# Mutating a nanobody against a Gloeocapsa DUF4168 protein

A glutamate on a helix of the target met the starting nanobody in several ways at once: it formed a salt bridge, made a hydrogen bond to the backbone and lay against a leucine. The target was a DUF4168 domain-containing protein from an unclassified Gloeocapsa, possibly represented here by a single domain.

Target sequence: MYLRRLCYLTLIASLVTYSISISAQSVDEQQINMYAQAALEIETHRQRAYQEIQTILGKTPPPIVCNQPRSYNSLPAAAEKVAISYCQTSENIVEKSGLTVTEFNQITQKISEDQELERRVQNVIIELQKP

Starting nanobody: QVQLVESGGGLVQAGGSLRLSCAASRRLFIGTSVAWFRQAPGKEREFVAKIEWSGGTTTYGDSVKGRFTISRDKGKNTVYLQMDSLKPEDTAVYYCAAAGLFYYGTRPEDFKYWGQGTQVTVSS

Backbone model:
Amino acid sequence: MYLRRLCYLTLIASLVTYSISISAQSVDEQQINMYAQAALEIETHRQRAYQEIQTILGKTPPPIVCNQPRSYNSLPAAAEKVAISYCQTSENIVEKSGLTVTEFNQITQKISEDQELERRVQNVIIELQKP
Amino acid sequence: QVQLVESGGGLVQAGGSLRLSCAASRRLFIGTSVAWFRQAPGKEREFVAKIEWSGGTTTYGDSVKGRFTISRDKGKNTVYLQMDSLKPEDTAVYYCAAAGLFYYGTRPEDFKYWGQGTQVTVSS
Repeated sequence: MYLRRLCYLTLIASLVTYSISISAQSVDEQQINMYAQAALEIETHRQRAYQEIQTILGKTPPPIVCNQPRSYNSLPAAAEKVAISYCQTSENIVEKSGLTVTEFNQITQKISEDQELERRVQNVIIELQKP
Repeated sequence: QVQLVESGGGLVQAGGSLRLSCAASRRLFIGTSVAWFRQAPGKEREFVAKIEWSGGTTTYGDSVKGRFTISRDKGKNTVYLQMDSLKPEDTAVYYCAAAGLFYYGTRPEDFKYWGQGTQVTVSS
């Protein structure tokens, strides 16, 4: 068995990461709602950015991690510009939701490690998508 | 928590077609991607195709682009791989895989849930 750390493969995190101590306590219901709303809004921008970069490259885009500029700064200039714009938009969406970027990224990581939390987030997404 | 069951594999002559199905045990959500990978004996798993569940965005590996089509039926909670113009080099075990929520890569480590695989054999 080898170490597999899930990275933030989506471009949800900003270029600037501030360390904030997060307790081992579960994510509360308000944070789950803010996270789900932000993640849904970011998803539309992510799909658009992915398609644009794929078109520019003529092949599958590499993973783009917004708080890791090396994940996109070697792309052709047109594709890098799309990645930067997506990351700026994503940061703005997170900040408007009431979460810090650090909190958002930490919740993303916690979802990868906690199936019960993932299920709770999915249930909120279902509710948000009802007419 | 998601179980994936592949079906539709078998033996087919070169130039023929097959359609693979991947049924998910529960409803898939926005932010979930489903992919097909394949592995021939002695080779690493190769990305074949991916579909994002909600928006339907598709991505194809270079070796299958133009010949294979990935699709989904939300009502049946099922993903399909239509394989046309099959070649002997398409012979492999085909695996269905689903990413965790909001994971969007195409590498095997980006996928959390895996089916048991279905054999596709293309004879010359």

All structures and binding effects described here were computed, not measured in a laboratory. Numbering runs sequentially along each chain and follows no antibody scheme.

That glutamate was target E118, and the binder's CDR3 covered it and the nearby nonpolar surface. CDR1 lay by target Q122 and I126, while CDR2 faced target E43 and R46. Each candidate was made from the incumbent, the best design so far, and compared with it.

## Candidate 1: E52H/F102Y

In CDR2, E52 formed a salt bridge with target R46 but also sat near the like charge of target E43. In CDR3, F102 rested against target A39 and I125.

E52H/F102Y was expected to weaken the complex and was dropped. No reliable pose emerged. Losing the salt bridge or pushing a hydroxyl into a nonpolar patch could each have been responsible.

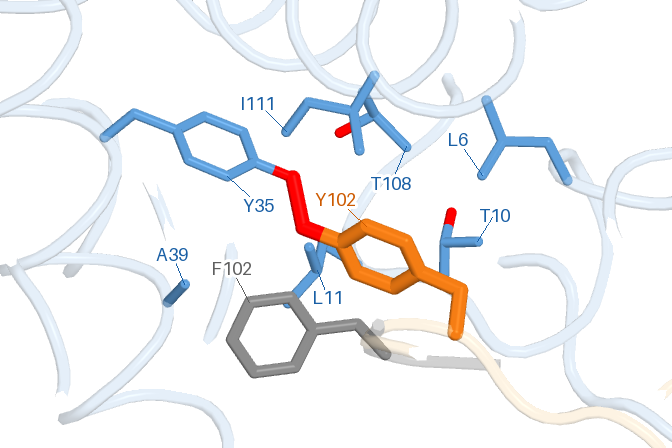
F102Y near target Y35, A39 and I111, with the old side chain in gray, the new one in orange and target residues in blue. These views use one predicted model apiece and draw its polar contacts as dashes; the text counts only contacts that most of the models share.

## Candidate 2: Y103I/Y104D

Both tyrosines belonged to CDR3. Y103 touched target L6 and S112, while Y104 lay against target T10, E43 and R46 and hydrogen-bonded to E43.

Introduced into the binder, Y103I/Y104D lowered the predicted affinity, so the starting design stayed. The new contacts were uncertain. Aspartate would have replaced a hydrogen-bond donor with a negative charge near target E43, a plausible cost, although neither mutation was tested alone.

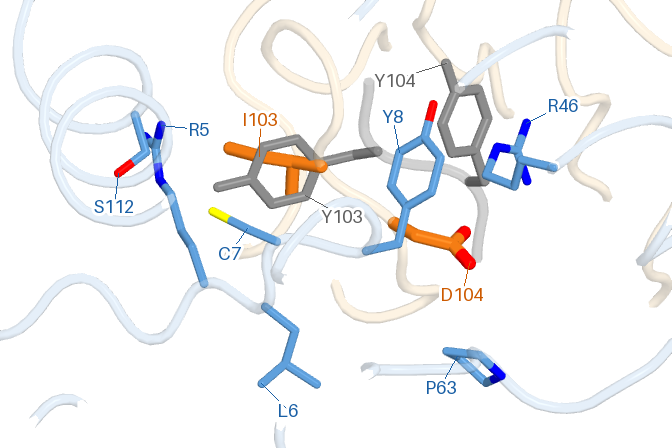
Y103I and Y104D, with target L6, Y8, R46 and S112.

## Candidate 3: I30Y/G100I

I30 in CDR1 nestled against target L40, E43 and Q129. G100 in CDR3 only grazed target E118.

The thing to know about I30Y/G100I was that it weakened the modelled interaction, and it was discarded. The binder could not be placed with confidence. Both mutations added bulk, so crowding was possible, and CDR3 may also have needed glycine's backbone freedom.

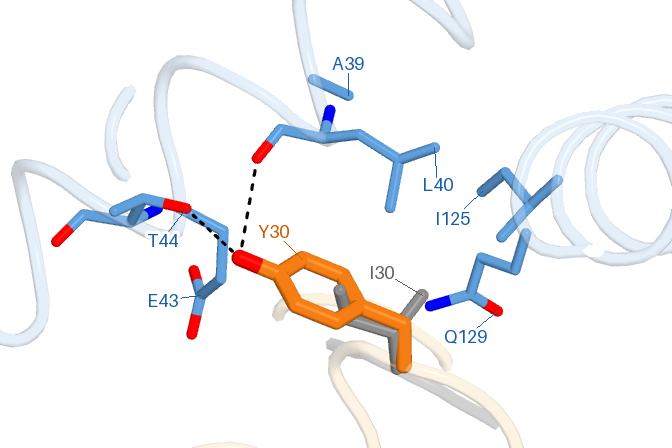
I30Y among target L40, E43, I125 and Q129.

## Candidate 4: E52H/K112R

These mutations altered salt-bridging residues: CDR2's E52 paired with target R46, and CDR3's K112 with target E118.

E52H/K112R was predicted to loosen the complex and was not kept. There was no dependable pose to inspect. Arginine preserves a positive charge whereas histidine gives up a negative one, so suspicion fell on E52H, which candidate 1 had also carried.

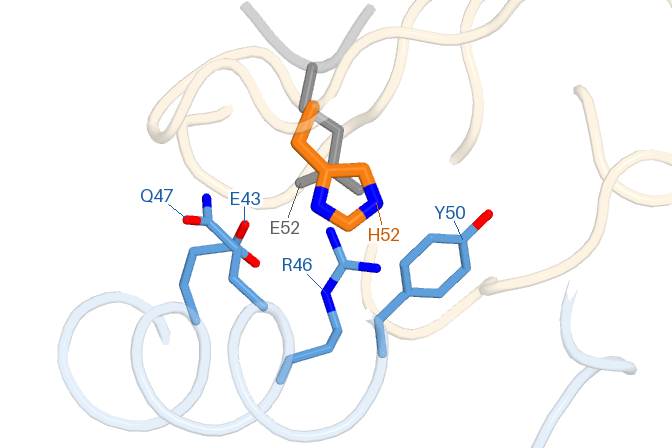
E52H beside target E43, R46, Q47 and Y50.

## Candidate 5: G55W

G55 in CDR2, having no side chain, made only glancing contact with target Q47.

With G55W in the binder, computed affinity improved, and this candidate became the incumbent. The tryptophan lay against target E43 and Q47 and hydrogen-bonded to E43. An indole offers both a broad face and an NH donor, which probably suited this polar stretch of helix. The pose also shifted: binder I30 left target Q129, and binder T57 and T59 lost their hydrogen bonds to target Q51 and Y50, respectively.

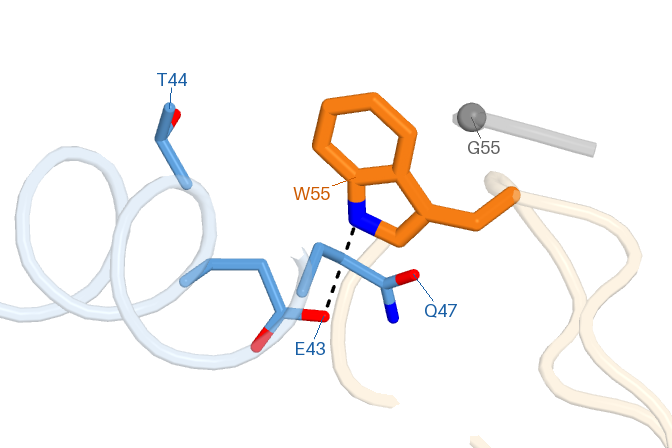
G55W with target E43, T44 and Q47.

## Candidate 6: L101Q/Y113R

In CDR3, L101 pressed against target E118 and V121, and its backbone hydrogen-bonded to E118. Binder Y113 also hydrogen-bonded to that glutamate.

L101Q/Y113R greatly weakened the predicted interaction and was rejected. No trustworthy pose was found. Glutamine may have been too polar for the surface around target V121, but this pair alone could not separate that from the loss of the tyrosine.

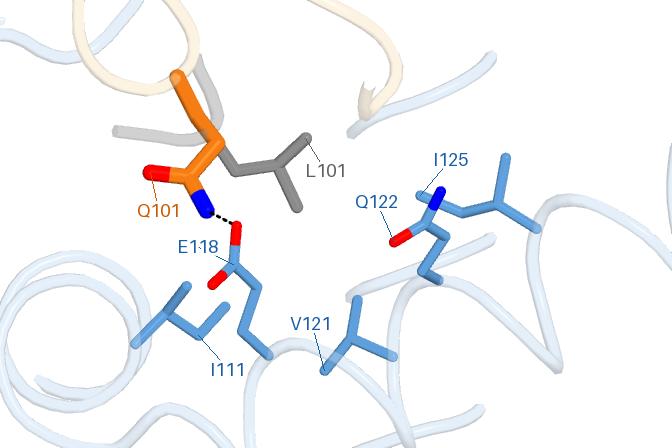
L101Q amid target I111, E118, V121 and I125.

## Candidate 7: L101Y/F102L

Binder L101 still sat on target E118 and V121, and its neighbour F102 contacted target Y35, A39 and I125.

L101Y/F102L was expected to give a weaker complex, and the incumbent stood. The geometry was unresolved. The pair reversed the order of an aliphatic and an aromatic side chain, suggesting that shape mattered here as well as hydrophobicity.

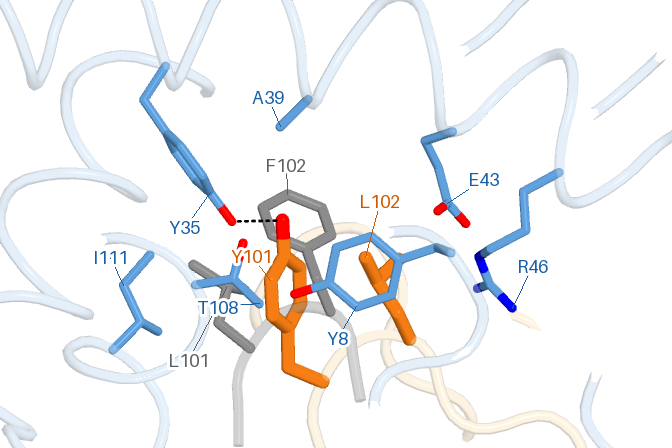
L101Y and F102L, with target Y35, A39, E43 and I111.

## Candidate 8: E52Q

In the incumbent, binder E52 hydrogen-bonded to target Q47 and bridged to target R46, while remaining near target E43.

Introduced alone, E52Q compromised the predicted affinity and was set aside. It yielded no convincing pose. Glutamine keeps roughly the shape of glutamate without the charge, so the attraction to target R46 probably outweighed any repulsion from E43. Both E52H candidates fitted that reading.

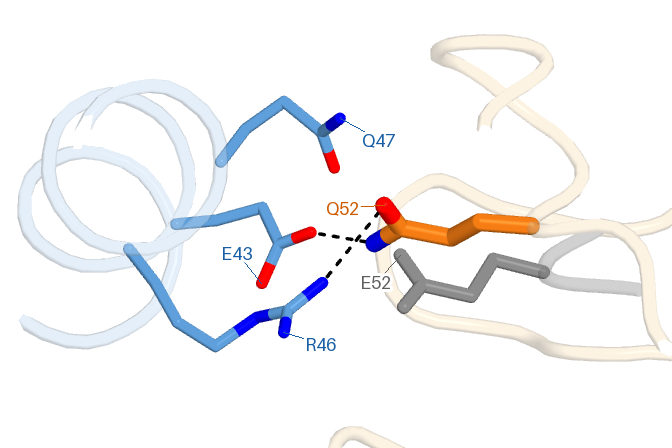
E52Q next to target E43, R46 and Q47.

## Candidate 9: Y113R

This time CDR3's Y113, with its hydrogen bond to target E118, was mutated on its own.

Y113R strengthened the modelled interaction and was carried forward. The arginine merely brushed target Q115, so direct contacts did not explain the gain. The result did clarify candidate 6, which differed from this one only by L101Q: the large loss there could now be traced to the glutamine.

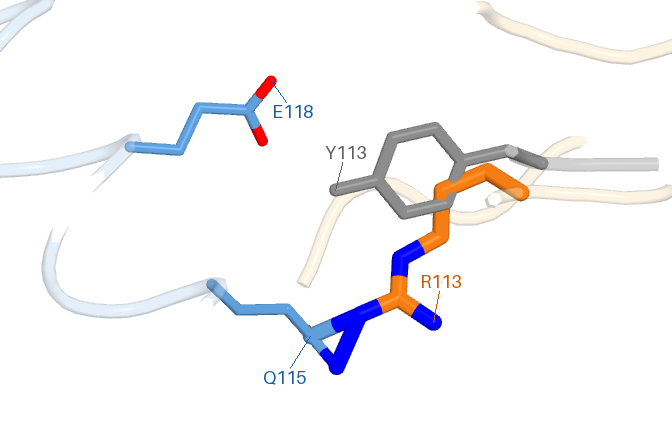
Y113R with target Q115 and E118.

## Candidate 10: F29L/A99S

F29 in CDR1 leaned on target Q122 and I126, while A99 in CDR3 scarcely reached target E118.

F29L/A99S was expected to strengthen the complex, and both mutations entered the incumbent. Binder L29 kept the same partners, and S99 had no lasting target contact. The pose shifted, bringing binder W55 against target T44, binder T57 against target Y50 and binder Y104 against target E43. Better seating may have produced the gain, but neither mutation could be credited separately.

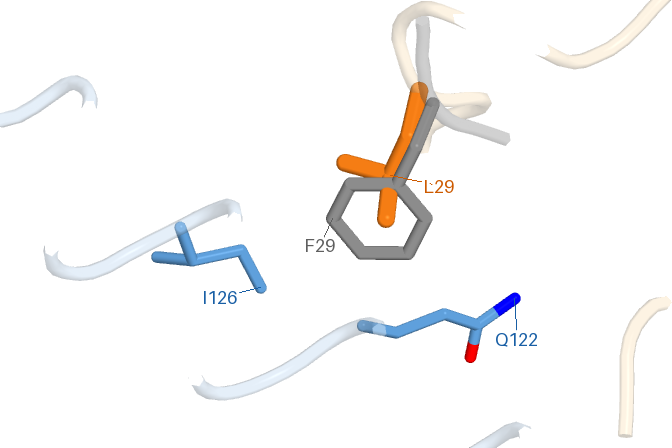
F29L beside target Q122 and I126.

## Candidate 11: D110P

D110 in CDR3 made no consistent contact with the target.

Placed in the binder, D110P sharply reduced the computed affinity and was discarded. The binding mode was uncertain, and no lost contact of the aspartate could account for the drop. Proline restricts the backbone and removes its NH, so it may have distorted the loop.

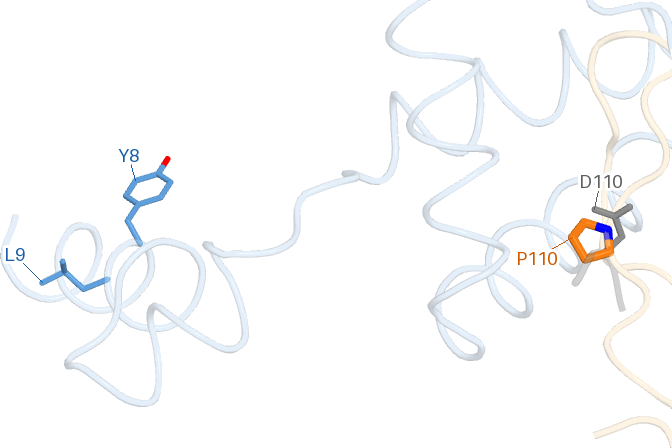
D110P with target Y8 and L9.

## Candidate 12: F102Y/R107K

Within CDR3, F102 now lay among target Y35, A39, E43 and I125, and R107 touched target Y8.

The prediction for F102Y/R107K was a much weaker interaction, leaving the incumbent in place. New contacts could not be assigned. As in candidate 1, the added hydroxyl may have fitted poorly in a largely nonpolar site, though losing the arginine's contact could also have contributed.

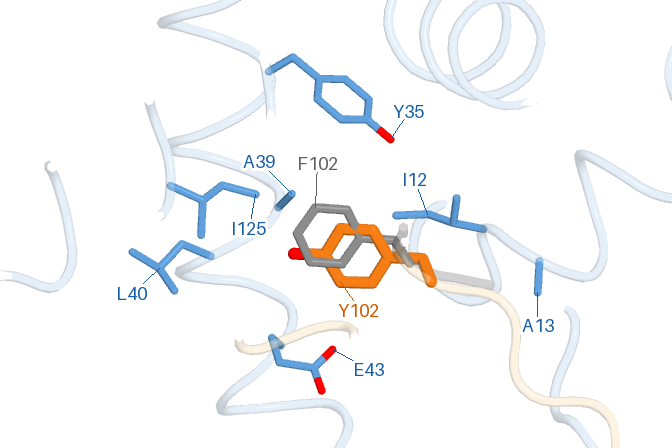
F102Y among target Y35, A39, E43 and I125.

## Candidate 13: Y103M/K112R

Binder Y103 contacted target T108 and S112, hydrogen-bonding to the serine. Binder K112 also touched that serine, hydrogen-bonded to the backbone of target I111 and bridged to target E118.

Y103M/K112R was predicted to tighten the complex and became the incumbent. Binder M103 rested on target S112. Binder R112 kept the lysine's interactions, added a hydrogen bond to the backbone of target S112 and reached target Q115. As the pose shifted, binder Q1 lost its contacts with target Q115, and binder E52 its hydrogen bond to target Q47.

Arginine's branched head can serve backbone carbonyls and a carboxylate together, which plausibly helped, although methionine's share was unknown.

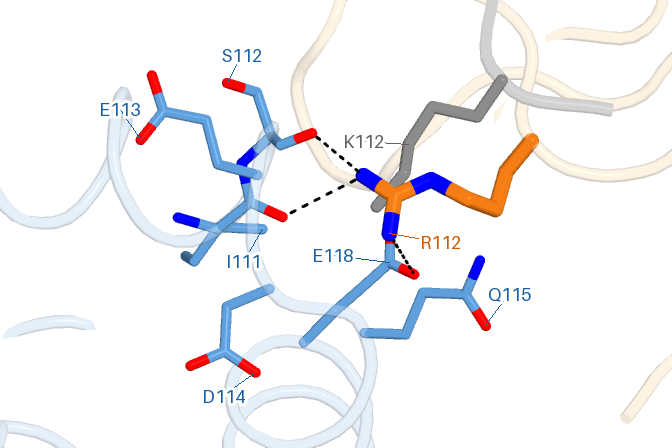
K112R with target I111, S112, Q115 and E118.

## Candidate 14: W55G/R113Y

These mutations restored two starting residues. Binder W55 lay against target E43, T44 and Q47, hydrogen-bonding to E43, while binder R113 only skimmed target Q115.

With W55G/R113Y, predicted affinity was roughly conserved, and the incumbent kept W55 and R113. The restored glycine hardly met target Q47, and the tyrosine hardly met target E118, while binder Y104 gained contact with target E43. The contacts did not fully explain why undoing two gains cost so little. Their value may have depended on the pose, which had since moved.

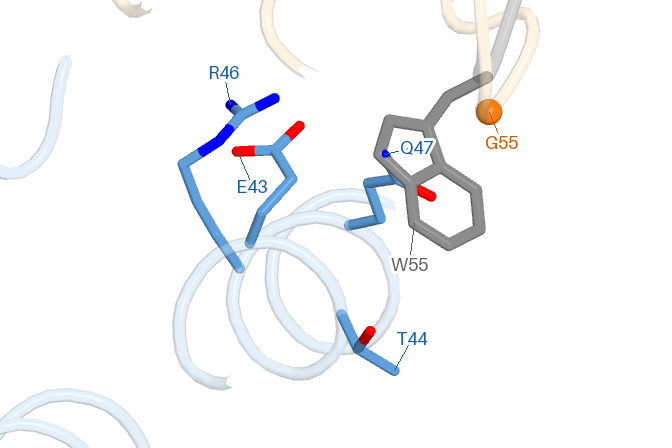
W55G near target E43, T44, R46 and Q47.

## Candidate 15: L101E

Binder L101 lay on target E118, V121 and I125, retaining its backbone hydrogen bond to E118.

The thing to know about L101E was that it severely weakened the computed interaction, and it was rejected. No pose was credible. A carboxylate here would probably have been repelled by target E118 and poorly solvated beside the nonpolar residues. Since neutral glutamine had also fared badly, charge was unlikely to be the whole explanation.

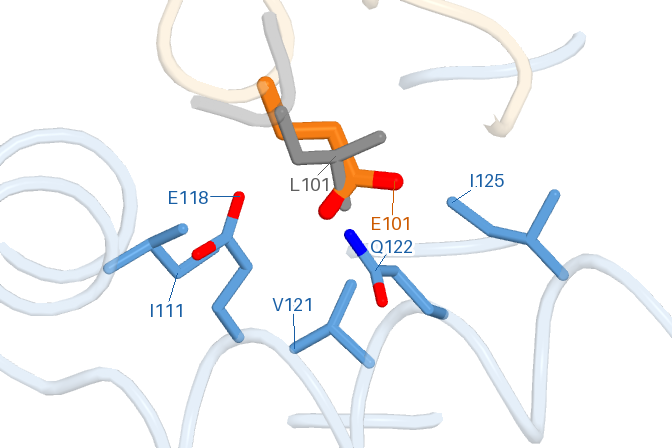
L101E amid target E118, V121, Q122 and I125.

## Candidate 16: T57P/L101I

T57 in CDR2 touched target Y50, and L101 in CDR3 still contacted target E118, V121 and I125.

T57P/L101I was expected to strengthen the complex, and both mutations were kept. Binder P57 stayed against target Y50. Binder I101 preserved the backbone hydrogen bond to target E118 and lay against target E118 and Q122. Binder W55 gained target Y50 and Q51 but lost target T44 and its hydrogen bond to E43, and binder F102 left target Y35.

Proline rings often sit well on aromatics, and isoleucine kept position 101 aliphatic. Either could have helped.

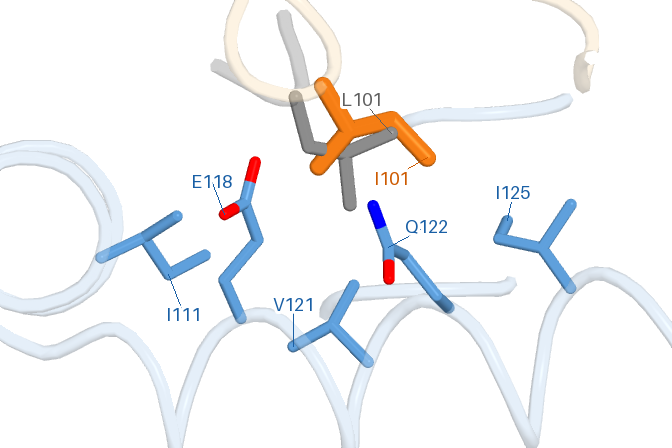
L101I with target E118, V121, Q122 and I125.

## The resulting design: F29L/G55W/T57P/A99S/L101I/Y103M/K112R/Y113R

Candidate 16 was the best overall. It had a confidently modelled interface and was predicted to bind far better than the starting nanobody.

Final sequence: QVQLVESGGGLVQAGGSLRLSCAASRRLLIGTSVAWFRQAPGKEREFVAKIEWSWGPTTYGDSVKGRFTISRDKGKNTVYLQMDSLKPEDTAVYYCAASGIFMYGTRPEDFRRWGQGTQVTVSS

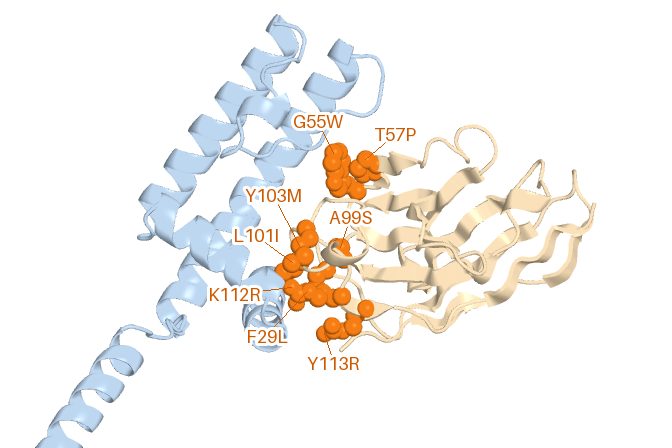
The whole final complex, with the target in pale blue, the binder in pale orange and side chains that differ from the start as orange spheres.

## What the predictions favored

CDR3 carried much of the interface. Around target E118, the predictions favored an aliphatic side chain at binder position 101, whose backbone supplied a hydrogen bond, and a positive charge at 112. Arginine there, paired with methionine at 103, suited the region around target I111 and S112. Binder F102 on target A39 and I125, and Y104 by target E43 and R46, were best retained, though each was only changed alongside another residue.

In CDR2, the predictions favored glutamate at 52 opposite target R46. Binder W55 and P57 offered rings to the surface around target Y50, although the tryptophan's benefit appeared to depend on context. In CDR1, aliphatic residues at 29 and 30 covered target I126 and L40, respectively.

The clearest things to avoid were a polar or acidic side chain at binder position 101, loss of the charge at 52, and proline at 110, which was costly even at a position with no steady hold on the target.